Tuning a minibinder against a bacterial DUF1330 protein

The target is a bacterial DUF1330 domain-containing protein.

Target sequence: MAAYLLGQVNIKDPTLWQQYVKAVGESLTPYKAKVLLRGQWHKQLVGSSQFEQSVVIEFGSGEQLESWFHSPTYQSLVPLRDKAAEVHISSYSN

Starting minibinder: SLLVEAFKEFLEFMRELLIDGFKNGKLSEEELWAVMFGIFEIYVKIAQNMPEEEREEIDEAYSKVWSEFLEVIDEHEEKEAEKEEKEQDQNQ

Backbone model:
Amino acid sequence: MAAYLLGQVNIKDPTLWQQYVKAVGESLTPYKAKVLLRGQWHKQLVGSSQFEQSVVIEFGSGEQLESWFHSPTYQSLVPLRDKAAEVHISSYSN
Amino acid sequence: SLLVEAFKEFLEFMRELLIDGFKNGKLSEEELWAVMFGIFEIYVKIAQNMPEEEREEIDEAYSKVWSEFLEVIDEHEEKEAEKEEKEQDQNQ
């Protein structure tokens, strides 16, 4: 069953963020993940949100999503991520 | 294996060169990040096809060097922030 990562982002350092996004893209290749959406906040319709951007990434399974997230490759990027932005990351199954 | 040994030697060489160049002002922070991402790309390609035992060895070597780069960058940014605060105080 497919799994989906939702990232919600407030960028602190745009240059570092662009490098993080590129590096994440390269880290995703062995997992055959697809970026489905990378969107800029537009308008709040119901509820409240404090994030400027969202990303949705599709993985073939929850196991693949977790293997990527815990990989040494992705984990090496975590300090860069945190310097570049405030993020909330969650996963969803279909 | 020969590839693991070569990559470890590459990492050590790059560690010394980049940290020295950055601390001595011969590399900007942006240039250091650019080279760090080059190293990341090489690491990803080498690691994705390795047996698990060799993979763990290069993961450890890569992670150690990567952490050293991050520490040097953090130290530099802290010094620059302190320097900017002093300059702003003097101009007020």

Every structure and binding outcome here is a computational prediction, and none comes from an experiment.

What happens when the starting binder, our first reference, takes F40M and D59E?

Prediction: The pair is predicted to weaken binding. In the reference, F40 on binder helix 2 lies against target A23, T73 and L77, while D59 on helix 3 meets target P72. The mutant cannot be placed reliably, so its contacts are unknown. Flexible methionine may fill that patch less well than a flat ring, though D59E could also be responsible.

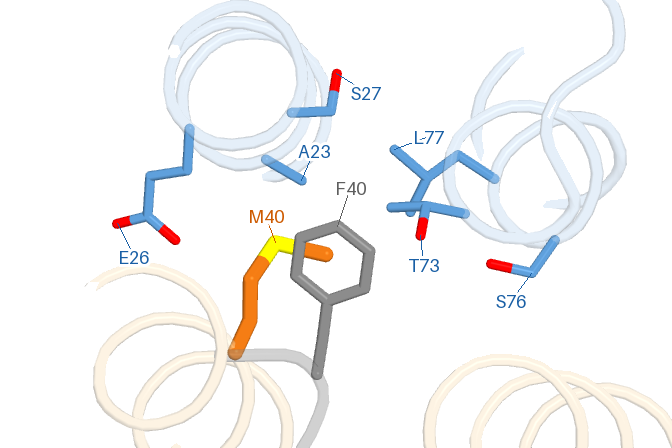
F40M near target A23, T73 and L77, with the old side chain gray, the new one orange and target residues blue. Throughout, dashed lines are the polar contacts of just the one model drawn; only those that persist from model to model count as bonds in the text.

How does the binder respond to Y43Q and W66H?

Prediction: These substitutions are predicted to be very damaging. Y43 on helix 2 rests against target T73, and W66 on helix 3 touches target S76 and hydrogen bonds to its backbone. Both become smaller and more polar, and no dependable complex emerges. Lost aromatic surface is a plausible cause, and the starting design remains the reference.

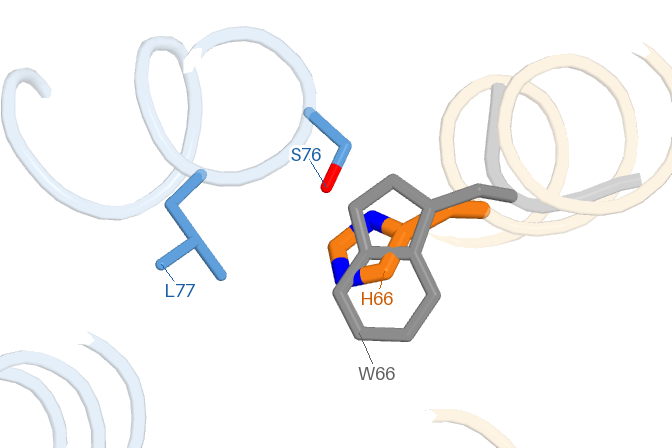
W66H beside target S76 and L77, with the mutant laid onto the reference pose.

What do N24S and F37M do?

Prediction: Together they are predicted to strengthen binding. Position 24, on binder helix 1, makes no consistent contact with the target either way. On helix 2, F37 touched target Q19, A23 and L80, whereas M37 keeps Q19 and L80 and trades A23 for L77. A bendable chain may fit between these target helices more easily, although an indirect effect of N24S is possible. This mutant becomes the reference.

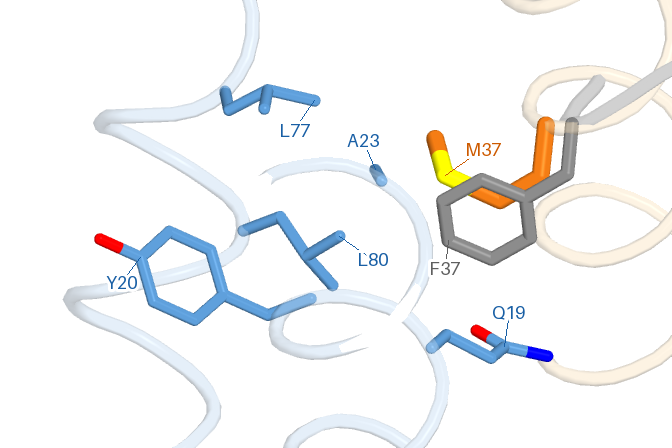
F37M among target Q19, A23, L77 and L80.

What if E41K and Y62H are added?

Prediction: Binding is predicted to strengthen greatly. E41 on binder helix 2 sat against target E26, putting like charges close together. K41 keeps the contact without the repulsion, a likely source of the gain even though no salt bridge appears. On helix 3, Y62 touched and hydrogen bonded to target S76, while H62 has no lasting contact, and its share in the result is unknown.

The neighbors also shift. Binder W33 exchanges target K83 for Q19, M37 exchanges L80 for A23, F40 reaches E26, and L70 leaves P79. Both substitutions are carried forward.

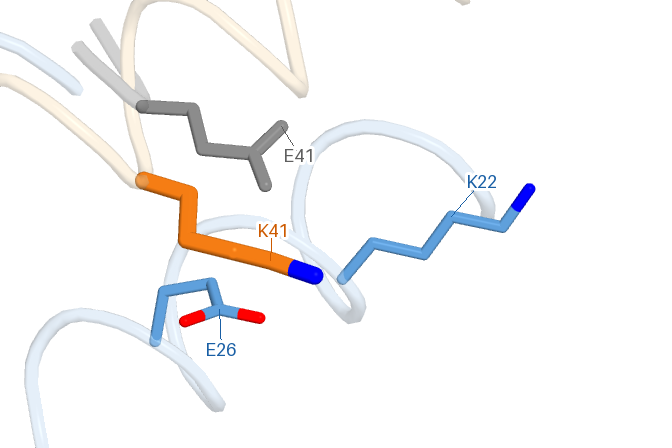
E41K next to target K22 and E26.

How does the new reference fare with W33F, F40Y and L70Q?

Prediction: The combination is predicted to weaken binding sharply. W33 on binder helix 2 spans target L16, Q19 and L80, and the smaller F33 no longer reaches L80. Y40 keeps the old ring's contacts with target A23, E26, S27, T73 and L77, adding a hydrogen bond to the T73 backbone. Meanwhile binder Y43 loses its hydrogen bond to T73, and V44 moves against that residue. On helix 3, L70 only grazed target L80 and K83, and Q70 grazes just L80. Thinner hydrophobic cover over L80 may contribute, and the new hydrogen bond does not rescue the mutant.

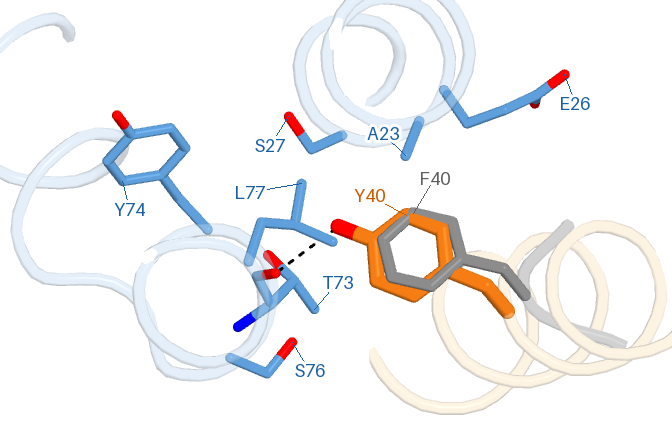
F40Y with target A23, E26, S27, T73 and L77.

What about W33S, M37A and K41R, all on binder helix 2?

Prediction: A large loss of binding is predicted. The modelling yields no trustworthy arrangement of the two proteins. Serine and alanine are probably too short to replace W33 against target L16, Q19 and L80, or M37 against target Q19 and A23. Arginine preserves the positive charge beside target E26, but cannot be judged separately here.

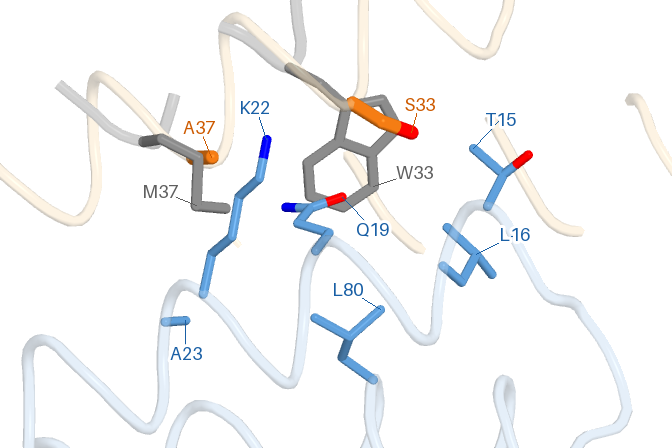
W33S and M37A facing target L16, Q19, A23 and L80.

What is the effect of F40L and V44A, a turn apart on helix 2?

Prediction: This mutant is predicted to bind more weakly than the reference. L40 retains target A23 and E26 but loses S27, T73 and L77, suggesting that leucine cannot bridge the target's helices as phenylalanine does. A44 keeps valine's contact with target P30 and adds T29. Elsewhere, binder A47 reaches P30 and D59 hydrogen bonds to the side chain and backbone of T73. Against that, binder W33 leaves L16, Q48 leaves P30, and Y43 loses its hydrogen bond to T73.

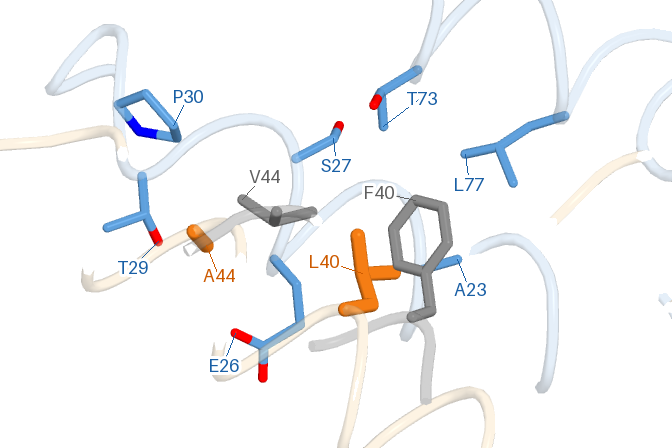
F40L and V44A near target A23, E26, P30, T73 and L77.

How do Q48I and W66H play out?

Prediction: They are predicted to be highly damaging. In the reference, Q48 on binder helix 2 touches target P30, and W66 on helix 3 lies against target L77. The mutant's position on the target is unresolved. W66H has now appeared in two much poorer mutants, which hints that the large ring matters, although it has not been tested alone.

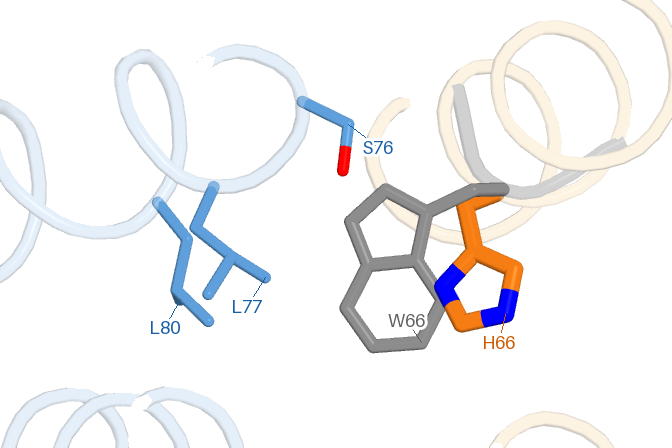
W66H by target S76, L77 and L80, with the mutant overlaid on the reference pose.

What follows from F40N, Q48K and D74N?

Prediction: Predicted binding falls steeply. No reliable pose is found. Small, polar asparagine seems a poor substitute for binder F40, whose ring stretches from target A23 to L77. Q48K also puts a charge at the position facing target P30, while D74N removes one from a helix 3 position that only brushed target K83. F40N is the likeliest cause, given how much that ring covers.

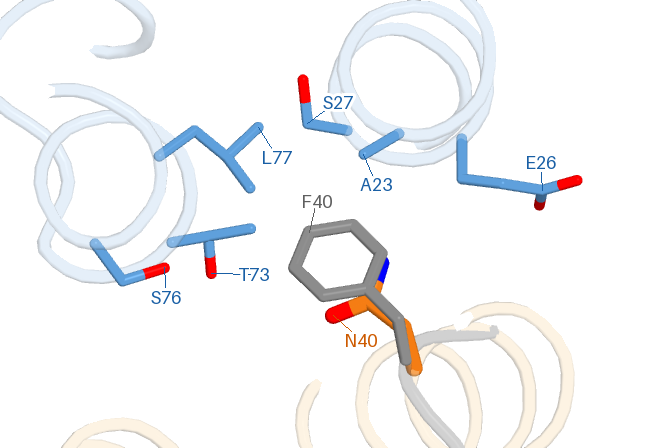
F40N near target A23, E26, T73 and L77, with the mutant laid onto the reference pose.

What do I42A, Q48M and D74F bring?

Prediction: This set is predicted to be advantageous. Binder position 42, on helix 2, stays clear of the target, and M48 touches target P30 as glutamine did. The conspicuous change is on helix 3. Where D74 hardly reached target K83, F74 nestles against L16, P79, L80 and K83, and nearby binder L70 now settles against L80. Covering this largely nonpolar patch plausibly drives the gain, though the substitutions were not separated. All three enter the reference.

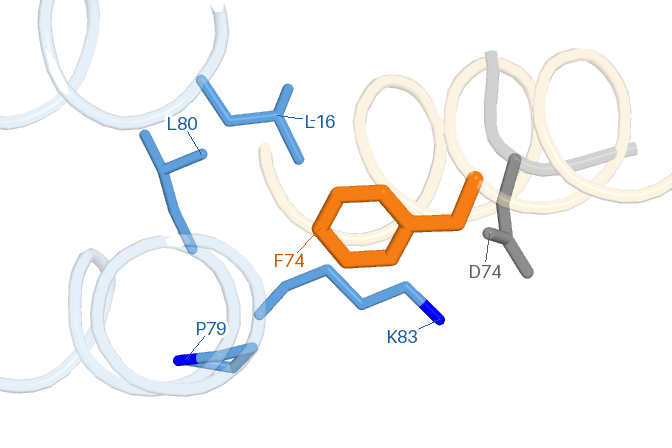
D74F against target L16, P79, L80 and K83.

How does the binder take I19K and W33R?

Prediction: The pair is predicted to weaken binding severely. The resulting complex is too uncertain to read. Binder I19, on helix 1, had no regular target contact, so any effect there could act through the binder's fold. W33R swaps a broad ring for a charged chain, which probably suits target L16 and L80 poorly.

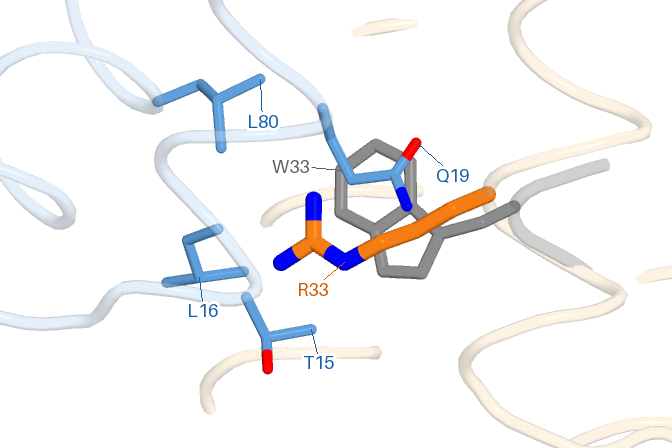
W33R near target L16, Q19 and L80, with the mutant superimposed on the reference pose.

What happens with D59F and F74R on helix 3?

Prediction: Much weaker binding is predicted. The mutant has no convincing placement. Arginine at binder position 74 would bring a positive charge close to target K83 and take the ring away from L16, P79 and L80. D59F adds bulk beside target P72 and may contribute as well.

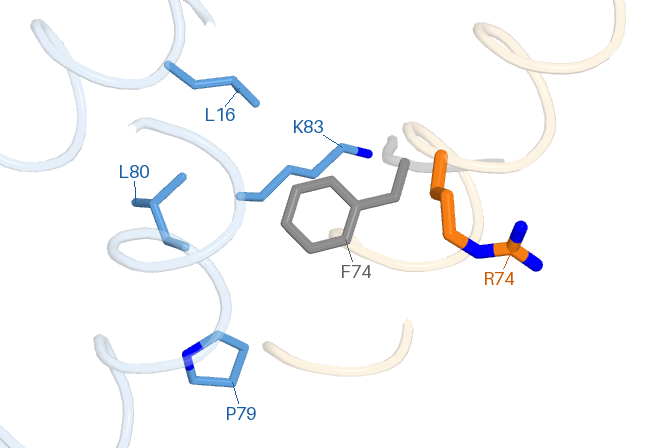
F74R with target L16, P79, L80 and K83.

And Y43W, L70V and F74N together?

Prediction: These are predicted to do heavy damage. Again the pose is uncertain. Tryptophan lacks the hydroxyl of binder Y43, which hydrogen bonded to target T73. Valine shortens the side chain that met target L80, and asparagine offers little to the nonpolar patch beneath F74. Any of these losses could matter.

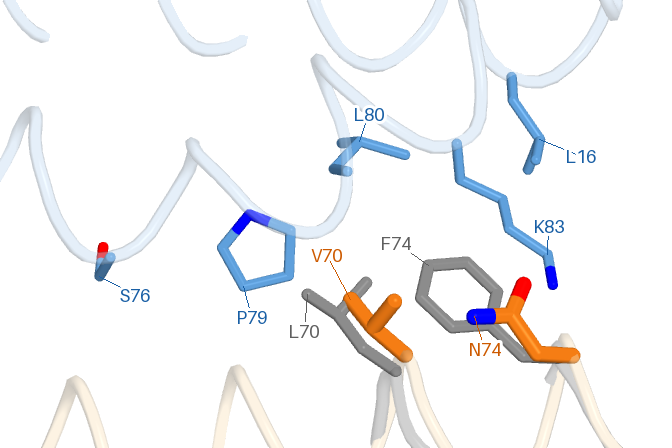
F74N and L70V near target L16, P79, L80 and K83, with the mutant laid onto the reference pose.

Where do K41Y and F74V lead?

Prediction: The mutant is predicted to bind far more weakly. It cannot be positioned with confidence. Tyrosine removes the binder's positive charge next to target E26. Valine keeps position 74 hydrophobic but is probably too short to span target L16, P79, L80 and K83.

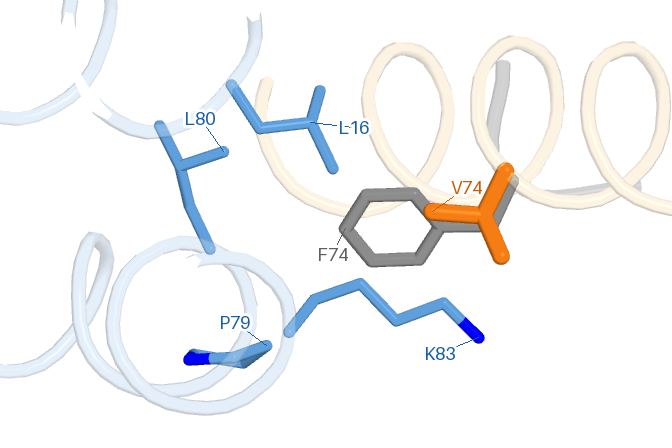
F74V facing target L16, P79, L80 and K83.

What is the result of K41H and L70W?

Prediction: The two are predicted to weaken binding substantially. Binder H41 still touches target E26 and gains a hydrogen bond to it, while W70 lies against target P79 in place of leucine's partner, L80. These contacts alone do not explain so large a drop. Histidine's mostly neutral charge or a poor fit for the bulky tryptophan could be involved.

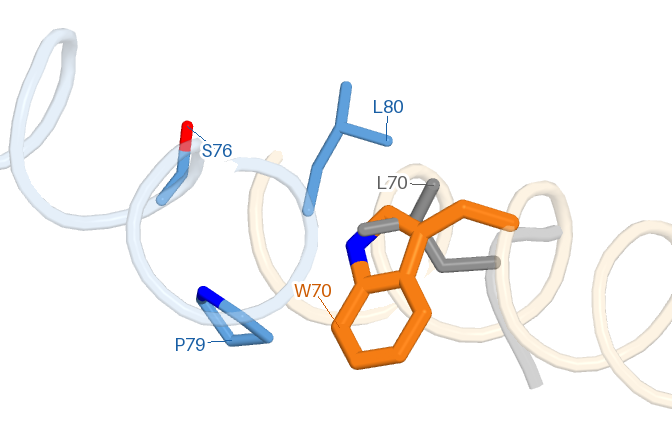
L70W beside target S76, P79 and L80.

How do W33S and M37L compare with the reference?

Prediction: They are predicted to be strongly damaging. Binder S33 touches and hydrogen bonds to target Q19 but gives up L16 and L80. L37 retains methionine's contacts with target K22 and A23 and loses Q19. Binder E77 gains target L16 and V44 moves from E26 to T73, while F74 leaves P79 and Y43 loses its hydrogen bond to T73. As with Y40 and H41, a new hydrogen bond is not enough, here perhaps because so much nonpolar contact disappears.

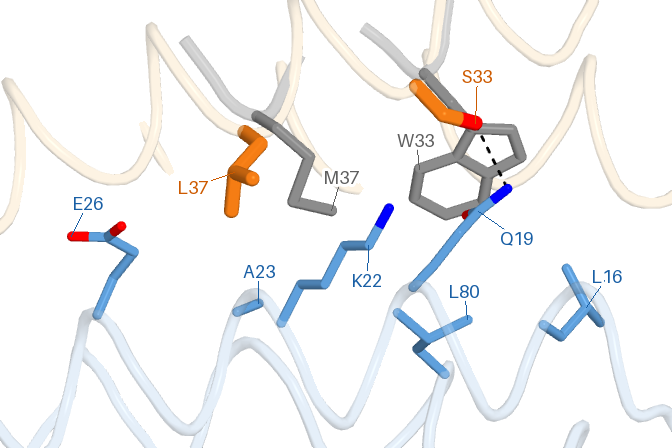
M37L and W33S near target L16, Q19, K22, A23 and L80.

The best design overall is the reference carrying N24S, F37M, E41K, I42A, Q48M, Y62H and D74F. It has a confidently modelled interface and is predicted to bind much more strongly than the starting design.

Final sequence: SLLVEAFKEFLEFMRELLIDGFKSGKLSEEELWAVMMGIFKAYVKIAMNMPEEEREEIDEAHSKVWSEFLEVIFEHEEKEAEKEEKEQDQNQ

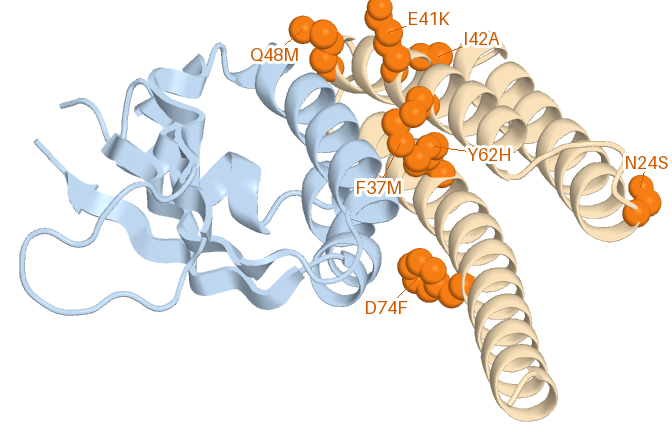
The final complex, with the target pale blue, the binder pale orange and side chains that differ from the start as orange spheres.

For this target, the predictions favor broad nonpolar side chains on binder helices 2 and 3, with the caveat that every substitution was tested alongside others. Binder W33 and F74 cover target L16 and L80, with F74 also reaching P79 and K83. Binder F40 bridges from target A23, E26 and S27 to T73 and L77. Binder Y43 hydrogen bonds to target T73, and W66 lies against S76 and L77 while hydrogen bonding to the S76 backbone.

Around these rings, the predictions favor methionine at binder position 37 against target Q19, K22 and A23, leucine at 70 against L80, and valine at 44 and methionine at 48 over P30. Beside target E26, they favor lysine at position 41. They argue against an acidic residue there, against shrinking the aromatic side chains or making them polar or charged, and against trading nonpolar contact for an extra hydrogen bond.